The binder, a nanobody, covers a largely helical surface on a bacterial ribbon-helix-helix domain-containing protein, where exposed aromatic and aliphatic side chains lie among charged and polar ones.

Target sequence: MTVERVQTGLRIEKRILKVLKAVAEYHDLSLGDLLEGIVLHAFEGKCAFGPQSLQRIQTLKRVYDLDLDATASHQLVEP

Starting nanobody: EVQLVESGGGLVQPGGSLRLSCAASGRTISDYDMGWFRQAPGQEREFVALILVKLGIIDYSDSAKGRFTISRDNAKNTVYLQMNSLKPEDTGVYFCAAGDPPIPGDWYWGQGTQVTVSS

Modelled complex:
């Protein structure tokens, strides 16, 4: 499927970004591909990750000290 | 397709040790994420240990850390779980799991081996 992509900048919590990049690499995806997949699934109320990927994510969160969960959504502030 | 067969379970006293084995066939395990999960009666299957093959990372649940060691022998196509200082709460069926990192889907599971820790 041929599409047009654009580039934009984001400020993201650094540990979230480290885990996200590692997940993309582990599944042989670009970061953009992974984000598009996550977003499209979320727009339909679906989880983008099956049981294998969810376990990998938990391990990567521990490796990169990402102790935030979904309850932290919209609660993060910068100094 | 990979097939997994666990062995090494049994009855053991608290404080004892067991070594579980997971023999794989059909495919070589060197390219798979390999792990151990366990399930007590009436409970959901829970994570125990995992090897992430692409990153060379080994991870443990909080309850396993310091007491259990996952390892693999690629020549024998086998994964092990050395369990030391066993406690009654370690009782359950232990399942070997294999996952192919690029392919989405569920784990490949073995049949499980029973571990019972009781005085």
């Amino acid at each position: 499927m041929t599409v047009e992509r654009v580039q934009t900048g984001l400020r993201i919590e650094k540990r979230i970004l480290k885990v996200l990049k590692a997940v993309a690499e582990y599944h042989d995806l670009s970061l953009g591909d992974l984000l598009e997949g996550i977003v499209l699934h979320a727009f339909e109320g679906k989880c983008a990750f099956g049981p294998q990927s969810l376990q990998r994510i938990q391990t990567l969160k521990r490796v990169y000290d990402l102790d935030l969960d979904a309850t932290a959504s919209h609660q993060l502030v910068e100094p | 397709e990979v097939q997994l067969v666990e062995s090494g379970g049994g009855l053991v006293q608290p404080g004892g040790s067991l070594r579980l084995s997971c023999a794989a066939s059909g495919r070589t395990i060197s390219d798979y994420d390999m792990g151990w999960f366990r399930q007590a009666p009436g409970q959901e299957r829970e994570f125990v240990a995992l090897i992430l093959v692409k990153l060379g990372i080994i991870d443990y649940s909080d309850s396993a850390k310091g007491r259990f060691t996952i390892s693999r022998d690629n020549a024998k196509n086998t994964v092990y779980l050395q369990m030391n200082s066993l406690k009654p709460e370690d009782t359950g069926v232990y399942f070997c799991a294999a996952g192919d990192p690029p392919i989405p889907g569920d784990w490949y599971w073995g049949q499980g081996t029973q571990v019972t820790v009781s005085s």

Residues are numbered sequentially along each chain, not by an antibody scheme. All structures and outcomes here come from computer prediction, not measurement.

At the start, the binder's CDR1 residue D33 hydrogen-bonds to target Y26 and forms a salt bridge with target R56. CDR2 gathers around Y26 and extends to target T59, R62 and V63. CDR3 meets target Y26, P51, Q52 and Q55, and the binder's framework residues F37 and F47 also rest against Q55.

## Mutant 1

What does G99A/D100I/P101V/G105F do in CDR3? It gives a large predicted loss, and the starting design stays. Binder D100 had made a backbone hydrogen bond to target Q52, and P101 lay against target Y26. The mutant cannot be placed reliably, so its contacts are unknown. Replacing glycines and a proline together may reshape the loop.

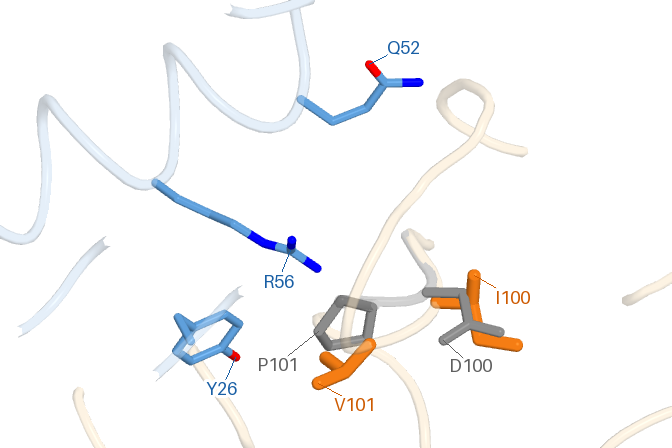
P101V and D100I near target Y26, Q52 and R56, with old side chains gray, new ones orange and target residues blue. Here and below, any dashes link polar atoms that lie close in one sampled model; some don't hold up in repeat predictions, and the text doesn't count them.

## Mutant 2

How does L55F/G99D/P101V/W107D fare? The modelled interaction gets much weaker, with no dependable pose. Binder L55 and P101 had touched target Y26, while W107 covered target Q52 and Q55. Aspartate offers little of tryptophan's broad surface and is costly to bury, but any of the four substitutions could be responsible.

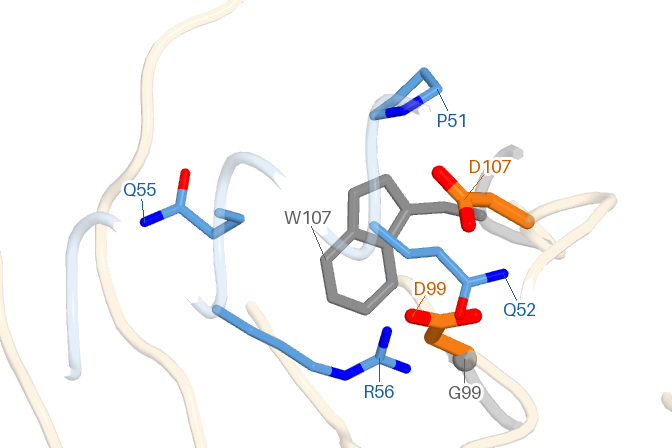
W107D and G99D, overlaid on the earlier pose, near target P51, Q52, Q55 and R56.

## Mutant 3

What follows from L50S/I57Y/W107H? The nanobody is predicted to bind far more weakly, and its position becomes uncertain. In CDR2, L50 had grazed target Q55 and T59, and I57 made a nonpolar contact with target V63. These residues and W107 all become more polar, which may erode the hydrophobic contact along this helix.

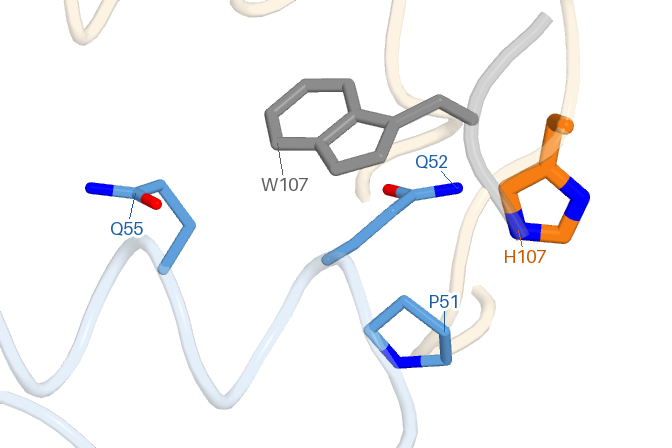
W107H, overlaid on the earlier pose, near target P51, Q52 and Q55.

## Mutant 4

What is the effect of L52D/P102T/G105Q? A large predicted loss follows, and no reliable complex emerges. Binder L52 had nestled among target Y26, R56 and T59, whereas P102 and G105 only brushed the target. Putting a charge in the leucine's place is a plausible cause, though it is not tested alone.

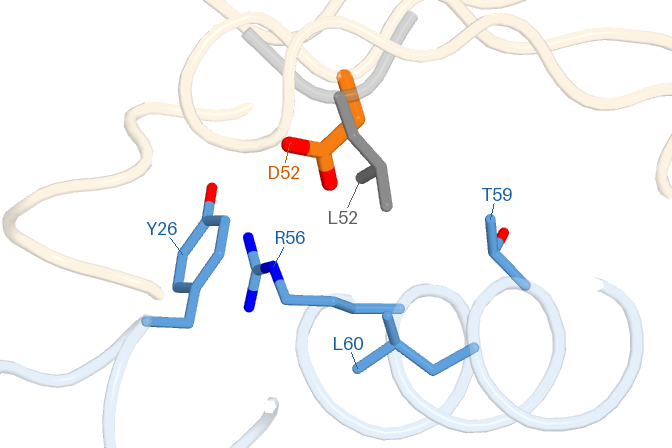
L52D near target Y26, R56, T59 and L60.

## Mutant 5

Where does V53F/I57L/D100G lead? The modelled interaction gets weaker, so the start remains the best design so far. Binder V53 and D100 had used their backbones to hydrogen-bond to target Y26 and Q52, respectively, and I57 touched target V63. New side chains could keep such bonds in principle, but the pose is too uncertain to show what goes amiss.

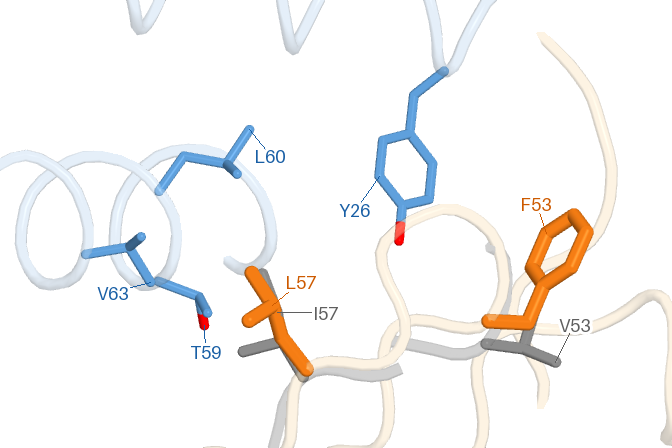
I57L and V53F near target Y26, T59, L60 and V63.

## Mutant 6

What does I103L do by itself in CDR3? Predicted binding is essentially unchanged, and the substitution is not kept. The isoleucine only skimmed target Q52, and the leucine finds no consistent partner. With this loop, the position seems too loosely engaged for side-chain branching to matter.

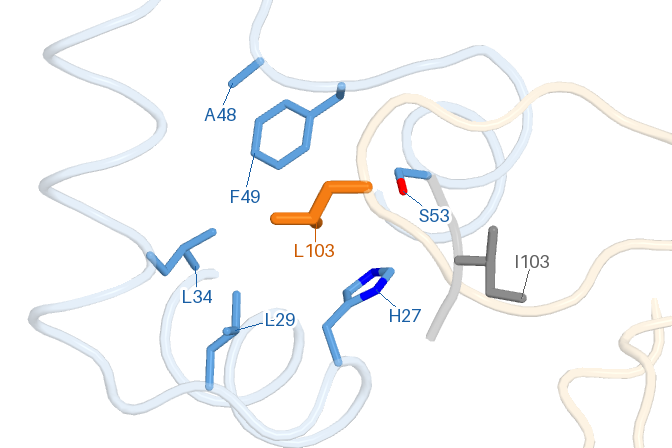
I103L, with the old binder overlaid on the new pose, alongside target H27, L29, L34, A48, F49 and S53.

## Mutant 7

What does L55F do by itself in CDR2? It brings a predicted gain and becomes the best design so far. The leucine touched only target Y26, whereas the phenylalanine reaches target A22, E25, Y26 and L60. Its larger, flat ring probably fills more of the space between these helical residues.

Elsewhere, binder K54 gains a hydrogen bond to the backbone of target E25, and the backbone of binder D100 bonds to target R56. Binder F37 loses contact with target Q55. Since L55F helps alone, the loss in mutant 2 probably involves its companions.

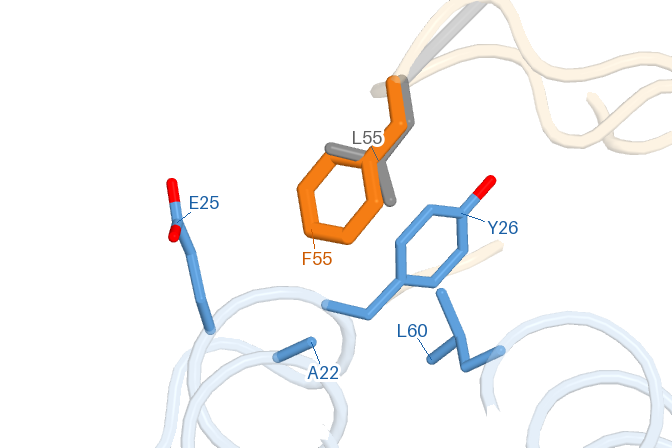
L55F near target A22, E25, Y26 and L60.

## Mutant 8

With F55 in place, how does L50V/L52Q/K54H/I57V perform? It is predicted to bind much more weakly and has no trustworthy pose. Binder L52 had fitted against target Y26, R56, T59 and L60, and K54 formed a salt bridge with target D28. Glutamine is more polar than leucine, histidine is shorter than lysine and mostly uncharged, and the valines shorten nonpolar side chains. These costs may add up.

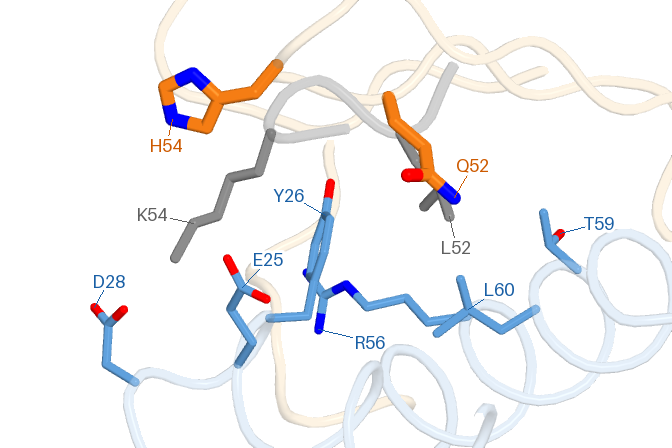
K54H and L52Q, overlaid on the earlier pose, near target E25, Y26, D28, R56, T59 and L60.

## Mutant 9

What happens with D31G/I103L/D106H? The result is a predicted loss. Binder position 31, in CDR1, has no lasting contact either way, and L103 now touches target H27. However, D106 had rested on target P51 and bonded through its backbone to Q52, while H106 only grazes Q52. Binder G105 also loses its backbone bond to Q52, and W107 leaves target Q55. This loosening of CDR3 may outweigh the new contact.

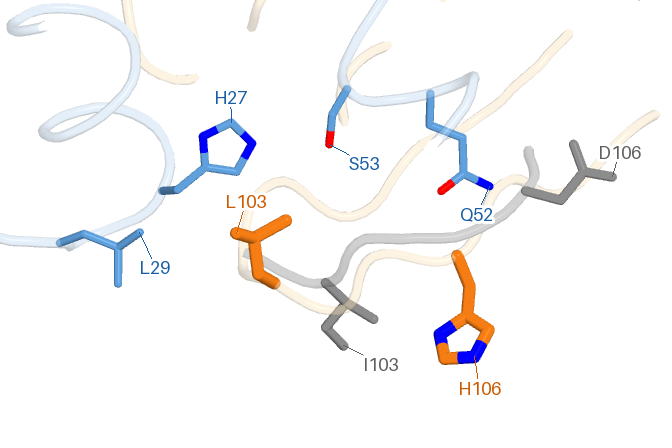
D106H and I103L, with the old binder overlaid on the new pose, near target H27, L29, Q52 and S53.

## Mutant 10

How does V53I/D100E/P101L compare with the L55F design? The modelled interaction gets far weaker. Yet the substituted positions keep their contacts: I53 and L101 with target Y26, and E100 with target R56. Binder G99 even gains a backbone bond to R56, and P102 meets target H27. Against that, G105 loses its bond to target Q52 and W107 its contact with target Q55. The contacts do not readily explain so large a drop.

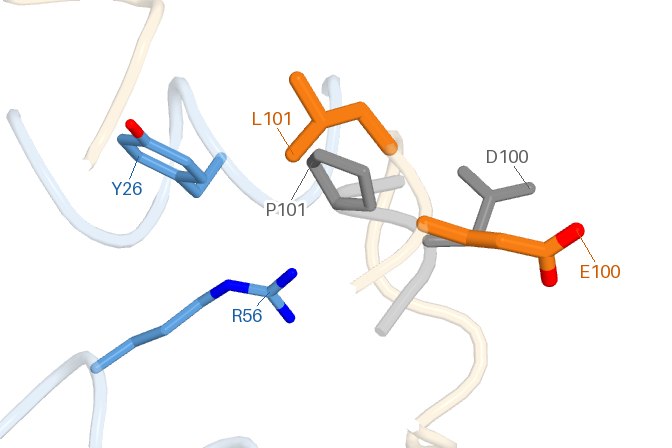
P101L and D100E near target Y26 and R56.

## Mutant 11

What comes of G99A/I103L/P104F? The nanobody is predicted to bind more tightly, and all three substitutions join F55 in the best design so far. Binder P104 had only brushed target S53, but F104 lies against target H41, A48 and F49. L103 now contacts target H27 and F49, and its backbone hydrogen-bonds to target G50 and S53. A99 settles against target Q52, which also gains a bond from the backbone of binder P102. P101 loses its contact with target Y26, and G105 its bond to the Q52 backbone.

CDR3 appears to have found a hydrophobic patch around target F49 that suits leucine and an aromatic ring. I103L was neutral alone, so it probably needs its new neighbours to contribute, but the credit cannot be divided.

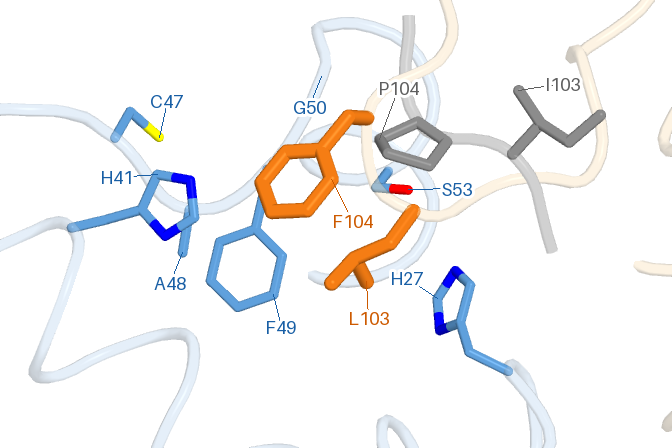
I103L and P104F, with the old binder overlaid on the new pose, near target H27, H41, A48, F49, G50 and S53.

## Mutant 12

What does V53I/D100E/P101L do on this new background? It again causes a large predicted loss. Binder I53 keeps its backbone bond to target Y26, and L101 rests against that tyrosine. E100 retains the backbone bond to target R56 but not the one to Q52. Binder P102 also lets go of Q52, and L103 loses its bond to target G50, suggesting that the loop is pulled out of register.

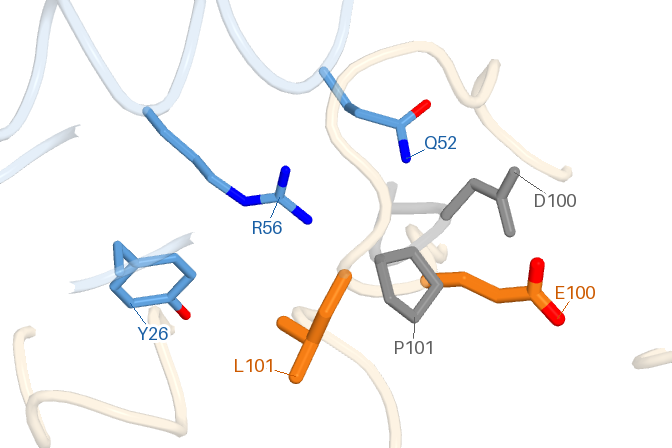
P101L and D100E near target Y26, Q52 and R56.

## Mutant 13

How does K54M/P102S/F104M/D106V turn out? Predicted binding is much weaker, and the complex is poorly defined. Methionine cannot reproduce the salt bridge from binder K54 to target D28, nor the flat ring that F104 laid against target H41, A48 and F49. The other substitutions alter residues that met target Q52 and P51, so several anchors may be disturbed at once.

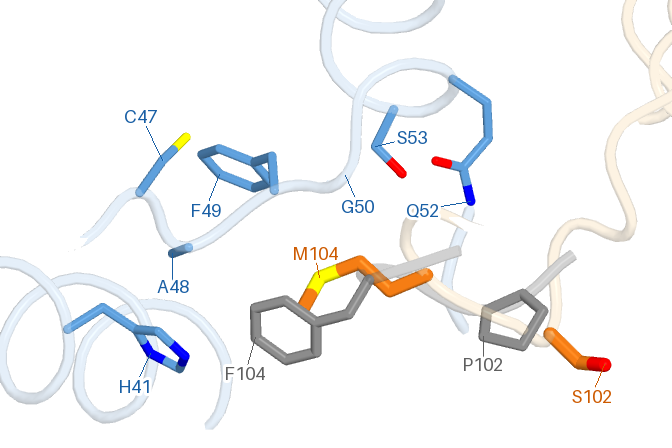
F104M and P102S, overlaid on the earlier pose, near target H41, A48, F49, G50, Q52 and S53.

## Mutant 14

What is the result of D33Y/D59Y/F104T/D106T? The modelled interaction weakens sharply, leaving no credible pose. Binder D33 had paired with target R56, and D59, in CDR2, with target R62. Tyrosines cannot supply the negative charge for either salt bridge. Threonine at binder position 104 also offers much less surface to the patch around target F49.

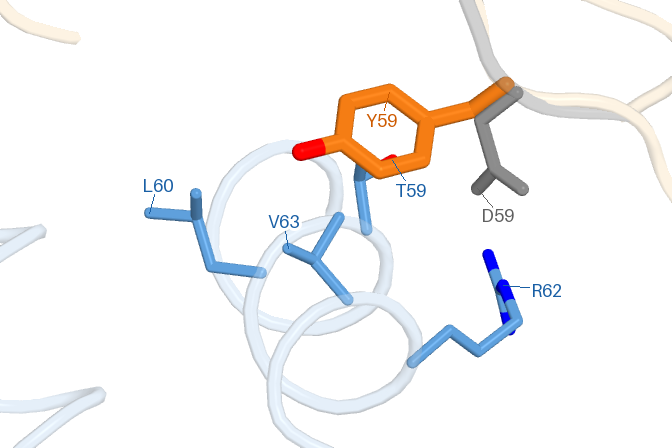
D59Y, overlaid on the earlier pose, near target T59, L60, R62 and V63.

## Mutant 15

What about D33A/L52M/K54H/W107T? This is another large predicted loss without a settled pose. All four original residues were well engaged: D33, L52 and K54 around target Y26, and W107 across target P51, Q52 and Q55. The mutant gives up the charges facing target R56 and D28 along with a large aromatic surface, and their separate costs are unknown.

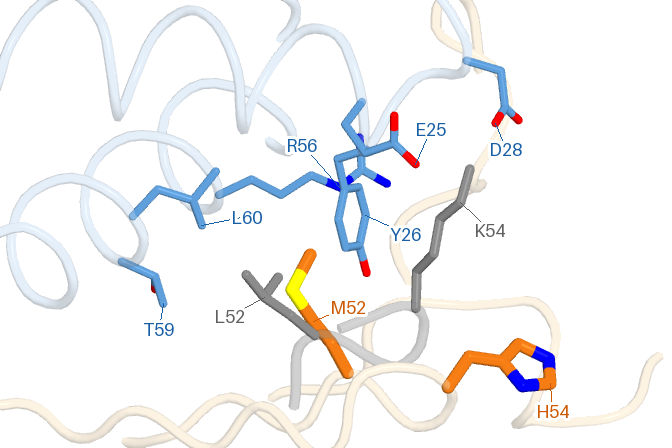
L52M and K54H, overlaid on the earlier pose, near target E25, Y26, D28, R56, T59 and L60.

## Mutant 16

How does D100E/P101L/P102G/D106H affect the complex? The modelled interaction gets stronger, and this becomes the best design so far. The backbones of binder E100 and G102 hydrogen-bond to target Q52 and R56, and that of L101 bonds to R56. Binder L103 extends to target L29 and L34, and F37 regains target Q55. H106 gives up the contact with target P51 and only skims Q52.

D100E/P101L accompanied large predicted losses in mutants 10 and 12, which included V53I and kept P102. Replacing both prolines may free the backbone to fit the target, or omitting V53I may be what matters. D106H also appeared in a predicted loss, so the gain belongs to the combination.

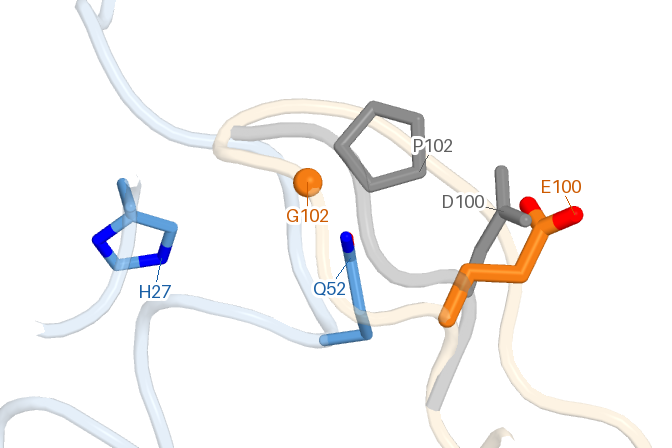
P102G and D100E near target H27 and Q52.

## Mutant 17

What does D33F/F55D/I57Y/G102R do to that design? It is predicted to bind far more weakly and cannot be positioned with confidence. D33F removes the charge that paired with target R56. F55D replaces a well-seated ring with an acid near target E25, where repulsion is plausible. Bulkier residues at binder positions 57 and 102 may also crowd target V63 and Q52, respectively.

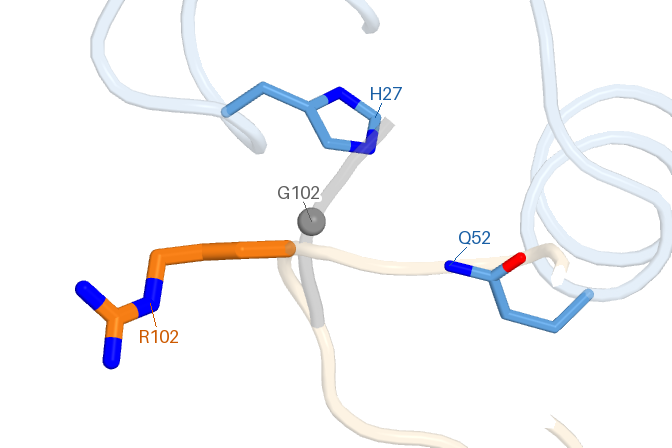
G102R, overlaid on the earlier pose, near target H27 and Q52.

## Mutant 18

What does D59Y do alone? It produces a large predicted loss, and the pose becomes unreliable. The binder's aspartate had hydrogen-bonded to target T59 and formed a salt bridge with target R62. As the only substitution, it shows directly that the prediction is sensitive to this position. A compact acid probably suits these partners, while tyrosine removes the charge and adds bulk.

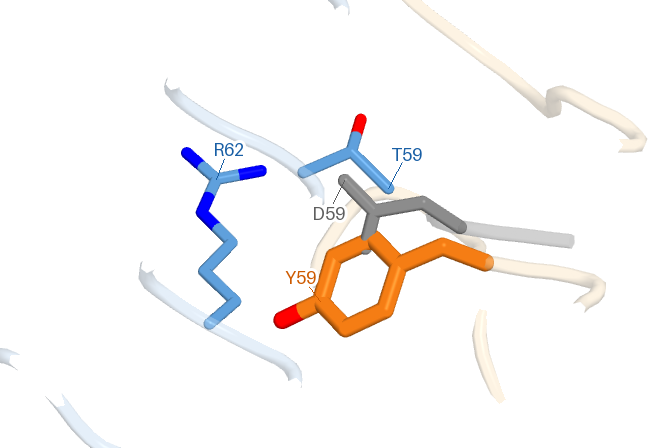
D59Y near target T59 and R62.

## Mutant 19

How does V53Q/D59L/G105D fare? The modelled interaction gets much weaker, with no clear placement. Leucine at binder position 59 can make neither the hydrogen bond to target T59 nor the salt bridge to target R62, which is consistent with mutant 18. Binder V53 and G105 had made backbone bonds to target Y26 and Q52, respectively, and their replacements may contribute too.

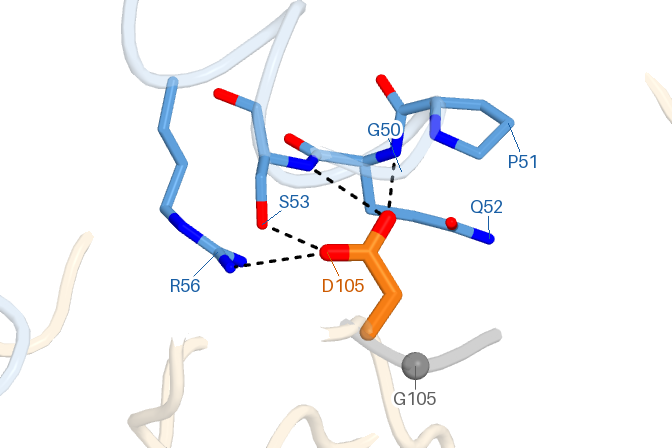
G105D near target G50, P51, Q52, S53 and R56.

## What the target asks of a binder

The best design overall is mutant 16, which carries L55F/G99A/D100E/P101L/P102G/I103L/P104F/D106H. It is predicted to bind much more tightly than the start, and its interface is modelled with confidence.

Final sequence: EVQLVESGGGLVQPGGSLRLSCAASGRTISDYDMGWFRQAPGQEREFVALILVKFGIIDYSDSAKGRFTISRDNAKNTVYLQMNSLKPEDTGVYFCAAAELGLFGHWYWGQGTQVTVSS

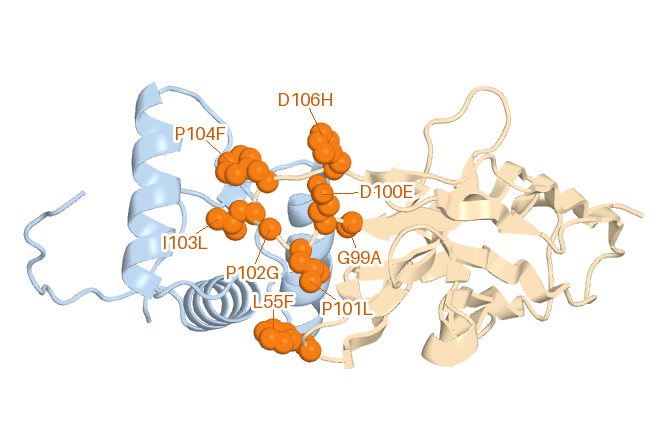
The whole final complex, with the target pale blue, the binder pale orange and side chains that differ from the start as orange spheres.

The predictions favor hydrophobic contact in two areas. Around target Y26 and L60, they favor leucine at binder position 52 and phenylalanine at 55, the latter supported by a single substitution. Around target F49, they favor leucine at 103 and an aromatic ring at 104, which arrived as part of a group. Binder I57 adds nonpolar contact with target V63, while F37, F47, L50 and W107 cover target Q55.

The favored design also matches charges: binder D33 with target R56, K54 with target D28, and D59 with target R62. Only D59 is probed alone. Target Q52 and R56 are served by hydrogen bonds from the CDR3 backbone, in a loop with glycine at 102 and 105.

The predictions argue against removing those charges, putting polar residues at binder positions 52 or 55, or shrinking F104 or W107. Every mutant that replaces V53 is also predicted to bind more weakly. Most of these warnings rest on grouped substitutions, and CDR3 substitutions in particular are best judged together with their neighbours.